Fitting a nanobody to a DUF2750 protein

The site on this DUF2750 domain-containing protein from Priestia flexa poses a problem of mixed chemistry. Acidic side chains, which are costly to take out of water, sit among greasy and aromatic ones, which gain from burial. A binder has to cover the greasy groups while leaving the acids solvated or paired.

Target sequence: MNEREFTSLINSPADVRYNYFIKRVADYEEVWVIVDENNNVMLTKDDEGRDLIPMWPFKAFADYCIEESMINCSSEAIDLSEFMDEFLPDIENYEILPSVFWNLEDSGVLTVKDLLRDLNNELLSYK

Starting nanobody: QVQLVESGGGLVQAGGSLRLSCAASGIILSGASVAWYRQDPGKQRALVARILASDLANYDDSVKGRFTISRDNAKNTVHLQMNSLKPEDTAVYYCNAFNSKTRVNYWGQGTQVTVSS

Modelled complex:
């Protein structure tokens, strides 16, 4: 991905980034999260105090969001089947919401059920 | 029949350490998400730490850096190492296991942790 494409996407509205996430994740079959050196996954909070887990379609976008204050953090890929079959049900059970394609300002925040629905619908075009 | 049995609780002085264990039968923990919750009298259970089936972990802010969750798959056991204990860590600690494929939660009966000043 070239620098112009990267900059255009990172600055796009959250709904555009969400649609991009769905298409690219269904195609490339991996999802990126940020972890620390001990495999602790990064969480954020919204204004209502809900726990959010940021996730990205490519490593470069996750890496962009690793701020200098986040010592010893890195991006890690989750295989799409593990993401849908294990990771998403886990975070749903613990009342954590997906924060899709966070760009340091906003993201697409939605339920696990809605995210799974959209991913399954997109995957129908590849199977 | 699934059973989770917590052990390792007790009385400890502030600054001390305890290691909680959650031993399982009837469920294989290496394929499950496991969490530790605490319950204060008259309050709802609150998450302390969890380790997902993927081995990604997360901690409540109040215990981050002091507590560590880990697996011992050979013994079908999950541990919570509790260091630098404070009086406010006093609570009943519960083990929870969740199988993401069956969507079923299991709970242990709890172990008391008491931290004296």
């Amino acid at each position: 991905m070239n620098e112009r494409e990267f900059t255009s996407l990172i600055n796009s509205p959250a709904d555009v980034r969400y649609n991009y996430f769905i298409k690219r994740v269904a195609d490339y079959e991996e999802v990126w999260v940020i972890v620390d050196e001990n495999n602790n996954v990064m969480l954020t909070k919204d204004d209502e105090g809900r726990d959010l887990i940021p996730m990205w379609p490519f490593k470069a976008f996750a890496d962009y969001c690793i701020e200098e204050s986040m010592i010893n953090c890195s991006s890690e890929a989750i295989d799409l089947s593990e993401f849908m079959d294990e990771f998403l049900p886990d975070i749903e059970n613990y009342e954590i919401l997906p924060s899709v394609f966070w760009n340091l300002e906003d993201s697409g925040v939605l339920t696990v059920k809605d995210l799974l629905r959209d991913l399954n619908n997109e995957l129908l075009s590849y199977k | 029949q699934v059973q989770l049995v917590e052990s390792g609780g007790g009385l400890v002085q502030a600054g001390g350490s305890l290691r909680l264990s959650c031993a399982a039968s009837g469920i294989i923990l290496s394929g499950a998400s496991v969490a530790w919750y605490r319950q204060d009298p008259g309050k709802q259970r609150a998450l302390v730490a969890r380790i997902l089936a993927s081995d990604l972990a997360n901690y409540d802010d109040s215990v981050k850096g002091r507590f560590t969750i880990s697996r011992d798959n050979a013994k079908n056991t999950v541990h919570l190492q509790m260091n630098s204990l404070k009086p406010e860590d006093t609570a009943v600690y519960y083990c929870n296991a969740f199988n993401s494929k069956t969507r079923v939660n299991y709970w242990g009966q709890g172990t008391q942790v008491t931290v004296s000043s």

Residues are numbered sequentially along each chain, not by an antibody scheme. Every structure and outcome here is computed rather than measured, and real binding may differ.

At the start, the binder's S33, A35, Y37, R50 and L52 surround the target's helical Y94. CDR2 reaches the target's N39–V41 loop, while CDR3 lies against the helical stretch from P89 to N93, where the binder's R103 forms a salt bridge with E92. Each mutant is compared with the parent sequence, meaning the best design up to that point.

1. The F98L, S100G mutant is predicted to perform far worse against the target than the parent sequence. In CDR3, F98 rests on the target's P89, D90 and N93, while S100 only grazes D85, E86, P89 and D90. The mutant cannot be placed reliably. Losing the flat ring or making the loop more flexible could each be responsible.

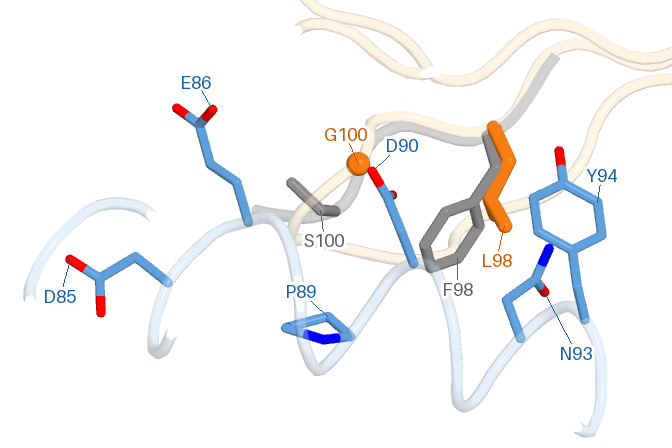
F98L and S100G laid onto the parent's pose near the target's P89, D90 and N93, with old side chains gray, new ones orange and target residues blue. The close-ups each come from a single predicted structure, whose polar contacts are dashed; the discussion ignores those that don't recur across predictions.

2. With S100A alone, the modelled hold on the target is looser. The swap removes just a hydroxyl at the edge of the target's acidic helix, yet the binding mode becomes uncertain. Serine may suit the loop's shape or its watery surroundings, but its faint contacts do not explain the loss.

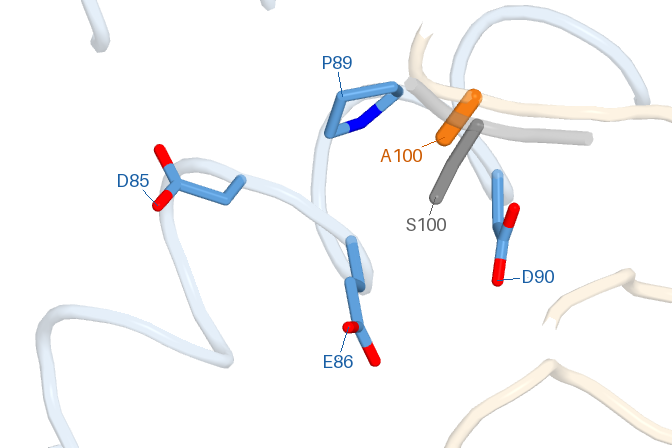
S100A beside the target's D85, E86, P89 and D90.

3. D55G renders the binder less potent in the prediction. This CDR2 aspartate only brushes the target's N39, and the glycine mutant has no dependable placement. I suspect the aspartate helps shape its own loop, as aspartates often do in turns.

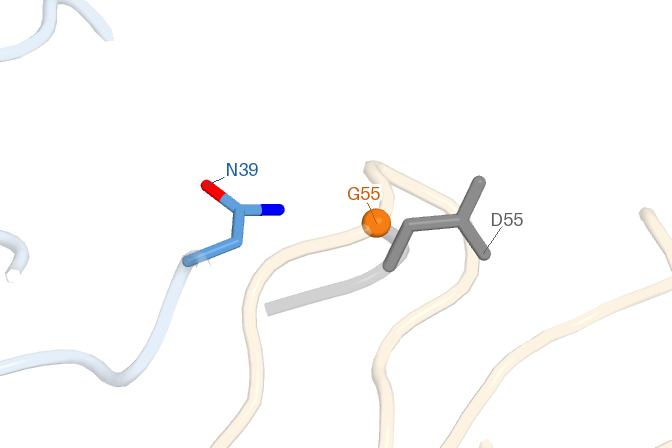
D55G near the target's N39.

4. The A57D, F98W mutant is expected to fare far worse than the parent sequence. The binder's A57 makes backbone-to-backbone hydrogen bonds with the target's N39 and V41, and F98 covers P89, D90 and N93. No trustworthy complex emerges. Aspartate brings negative charge to an acidic target and tryptophan may be too bulky, but we cannot separate the two.

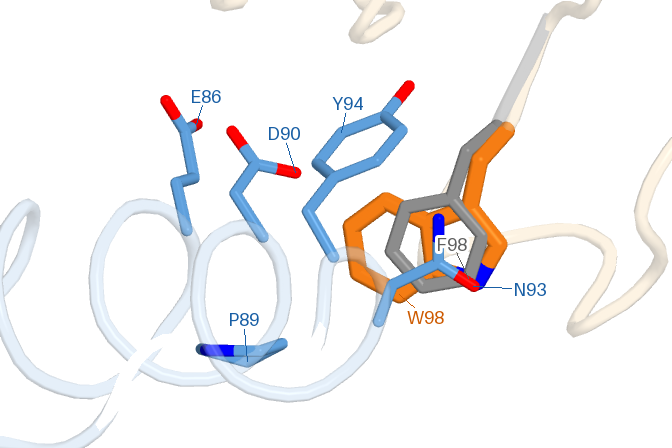
F98W laid onto the parent's pose, by the target's P89, D90, N93 and Y94.

5. L52F tightens the predicted hold. In CDR2, the leucine contacts the target's F87, D90 and Y94; the phenylalanine contacts D90, I91 and Y94. Nearby, the binder's S33 gains a hydrogen bond to Y94 as its N96 loses one, and A53 comes against the target's E86. The larger ring probably fills this hydrophobic hollow more completely. This mutant becomes the parent sequence.

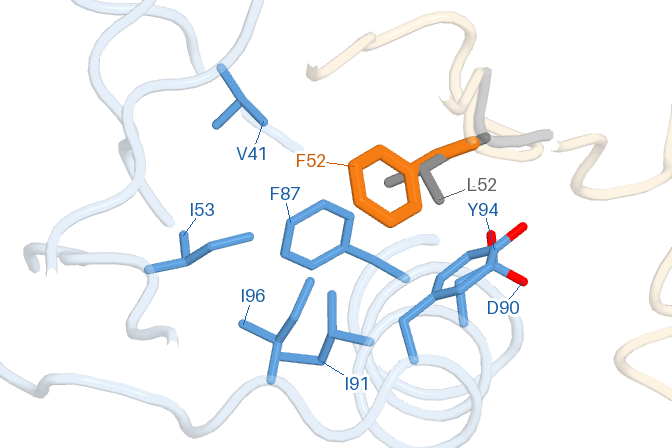
L52F among the target's F87, D90, I91, Y94 and I96.

6. S54N makes the binder far less potent by prediction. The CDR2 serine sits just within reach of the target's E82 and F87, and with asparagine the complex is no longer well defined. A light contact need not mean spare room, and the larger amide may crowd the helix or distort the loop.

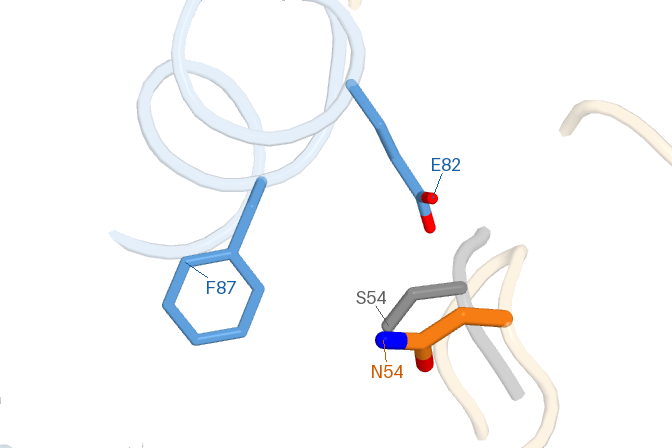
S54N laid onto the parent's pose, next to the target's E82 and F87.

7. Against the target, the S100Y mutant is computed to do worse than the parent sequence. The binder's S100 now rests on the target's P89. Tyrosine trades that for contact with D85 and E86, including a hydrogen bond to E86. An exposed bond like this may not repay the cost of shielding acids from water. Since alanine also loses ground, both the size and the polarity of serine may count.

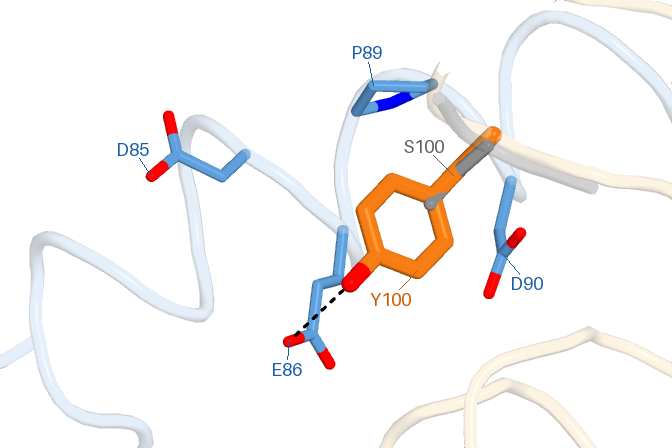
S100Y alongside the target's D85, E86 and P89.

8. N58H loosens the modelled grip. Both side chains lie against the target's L43, but the rest of CDR2 shifts. The binder's S54 meets the target's E82, Y59 gains a backbone hydrogen bond to N40, and L56 leaves V41 for I78. Losing the V41 contact might outweigh the gains, though the contacts give no clear answer.

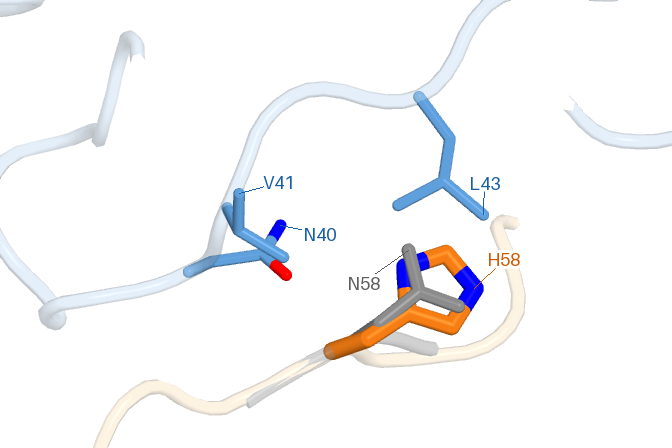
N58H with the target's N40, V41 and L43.

9. Together, D55Y and F98S leave the binder far less potent in the model. In the parent, D55 makes a backbone hydrogen bond to the target's N39, and F98 still covers P89, D90 and N93. The mutant's position on the target is unresolved. It loses both the CDR2 aspartate and the CDR3 ring, and either could be costly.

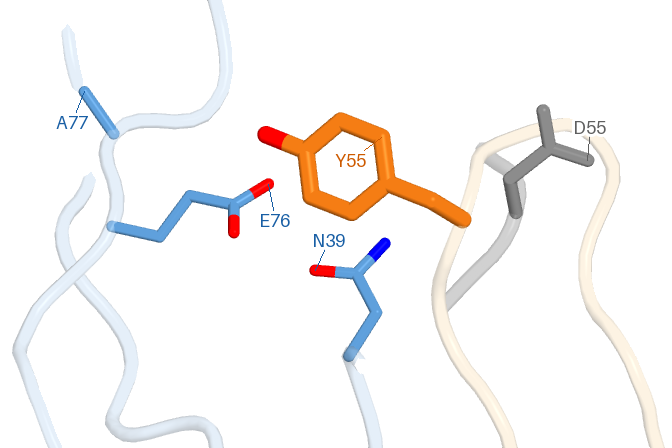
D55Y laid onto the parent's pose, near the target's N39, E76 and A77.

10. The F52I mutant is predicted to perform far worse than the parent sequence. The ring lies against the target's D90, I91 and Y94, whereas isoleucine yields no reliable arrangement. Leucine does support a defined interface here, so hydrophobicity alone seems insufficient. Isoleucine branches close to the backbone and may have the wrong shape for the hollow.

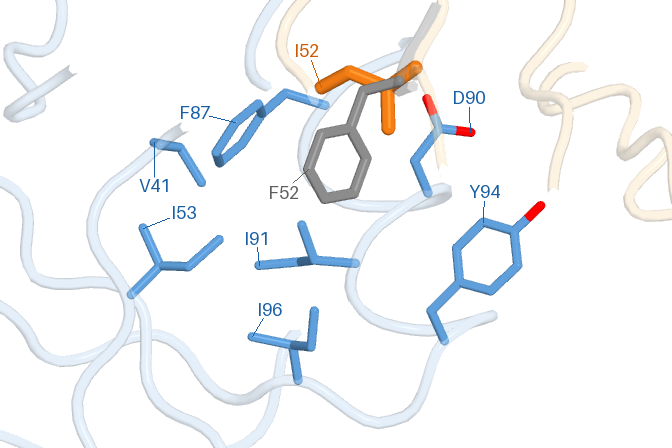
F52I amid the target's F87, D90, I91 and Y94.

11. With A53S and S54A, the computed hold is tighter. The binder's S53 keeps alanine's contact with the target's E86 and its backbone hydrogen bond to D90, and adds a side-chain bond to D90. A54, like the serine before it, skims E82 and F87, and F52 loses its contact with D90. The new bond is a tempting explanation, but this mutant cannot tell us which swap matters. Both are carried forward.

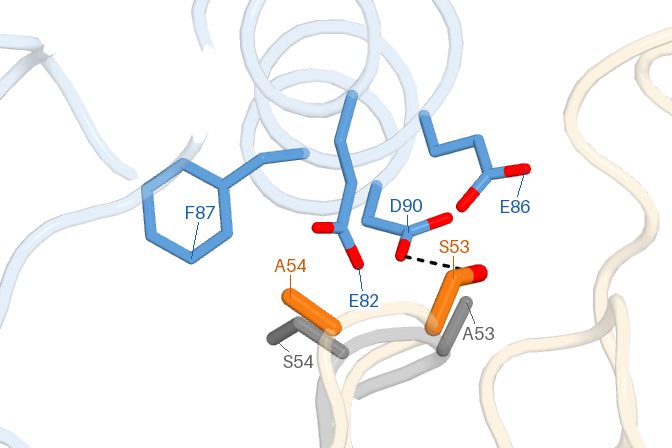
A53S and S54A facing the target's E82, E86, F87 and D90.

12. D55S renders the binder far less potent, according to the prediction. Aspartate and serine alike make only glancing contact with the target's N39, so the interface does not account for the drop. Taken with the glycine mutant, this suggests a role for the carboxylate within the binder, perhaps in bracing CDR2.

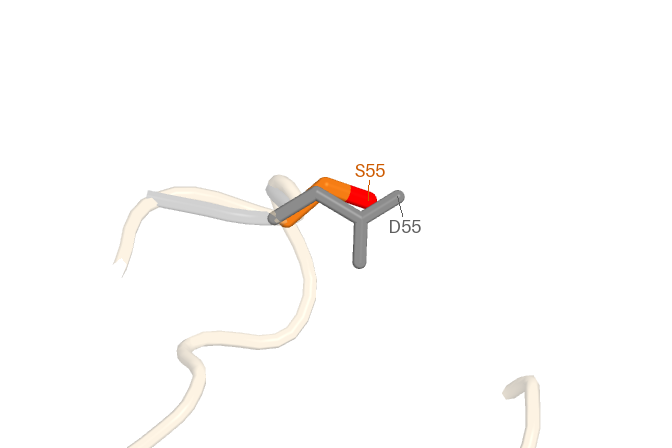
D55S, with no target residue close enough to be drawn.

13. The Y59R, F98G mutant is expected to do far worse than the parent sequence. The swaps remove two rings, Y59 from against the target's N40 and F98 from against P89, D90 and N93, and no credible docking remains. Every mutant lacking F98 has fared badly, which hints at its importance, but each also carries a second swap.

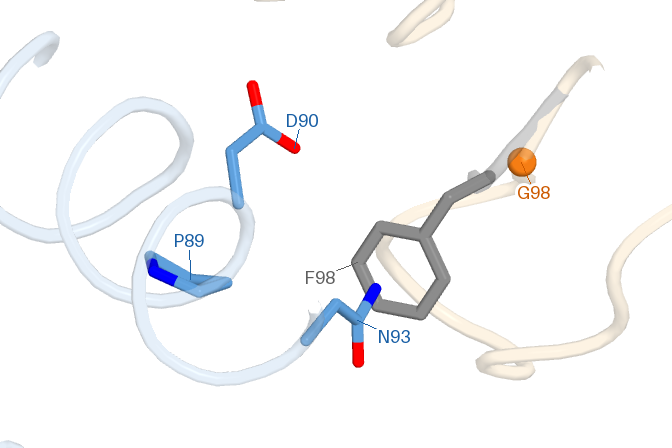
F98G over the target's P89, D90 and N93.

14. Reverting with S53A leaves the predicted hold neither tighter nor looser. The side-chain hydrogen bond to the target's D90 disappears, the backbone bond and the E86 contact persist, and the binder's F52 touches D90 again. The hydroxyl therefore looks dispensable, which points to S54A as the likelier source of the gain in mutant 11. The parent sequence keeps S53.

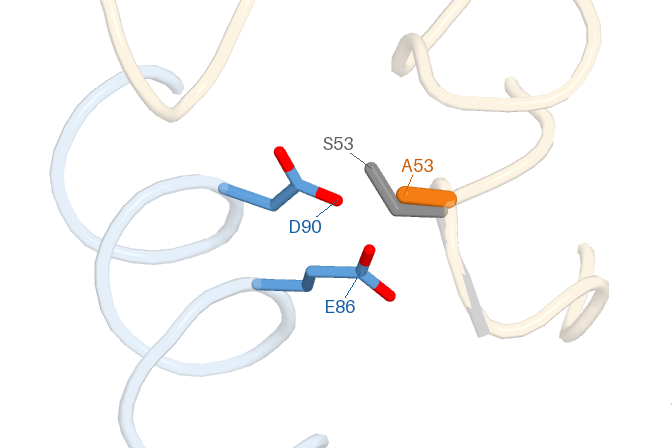
S53A next to the target's E86 and D90.

15. A57K makes the binder more potent in the model. Lysine preserves the backbone hydrogen bonds to the target's N39 and V41 and adds side-chain contact with N40. Its long chain probably extends the interface along this loop. The positive charge may also suit an acidic target, although no new salt bridge appears. The swap is kept.

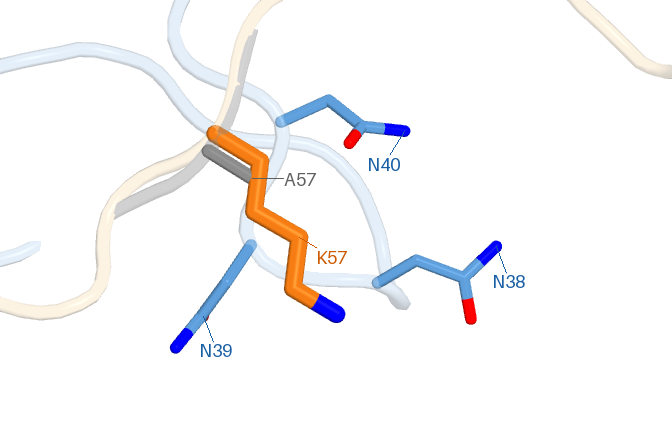
A57K beside the target's N38, N39 and N40.

The best design overall carries L52F, A53S, S54A and A57K. It is predicted to bind far better than the start, with a confidently modelled interface.

Final nanobody: QVQLVESGGGLVQAGGSLRLSCAASGIILSGASVAWYRQDPGKQRALVARIFSADLKNYDDSVKGRFTISRDNAKNTVHLQMNSLKPEDTAVYYCNAFNSKTRVNYWGQGTQVTVSS

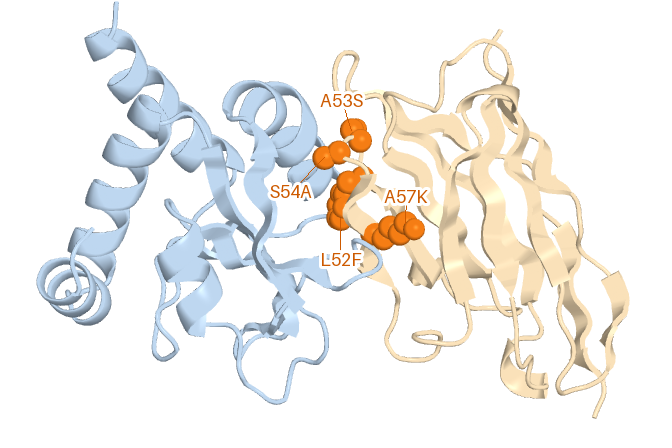
The whole final complex, with the target pale blue, the binder pale orange and the side chains that differ from the start as orange spheres.

For this target, the predictions favor an aromatic ring at binder position 52, where the final phenylalanine sits among the target's V41, F87, I91, Y94 and I96. The binder's S33, A35 and R50 close around Y94. Facing the acidic helix, small residues do best: serine or alanine at 53, with its backbone bonded to D90, and alanine at 54. Along the target's N39–V41 loop, the preference is for backbone pairing with lysine at 57, flanked by L56, N58 and Y59.

In CDR3, the models favor keeping F98 and S100 over the target's P89, though F98 is never tested alone. The binder's R103 salt bridge to E92 and N105 hydrogen bond to N93 are present at both start and finish but are untested. The predictions argue against isoleucine at 52, asparagine at 54, histidine at 58, alanine or tyrosine at 100, and replacing D55, which seems to matter despite hardly meeting the target.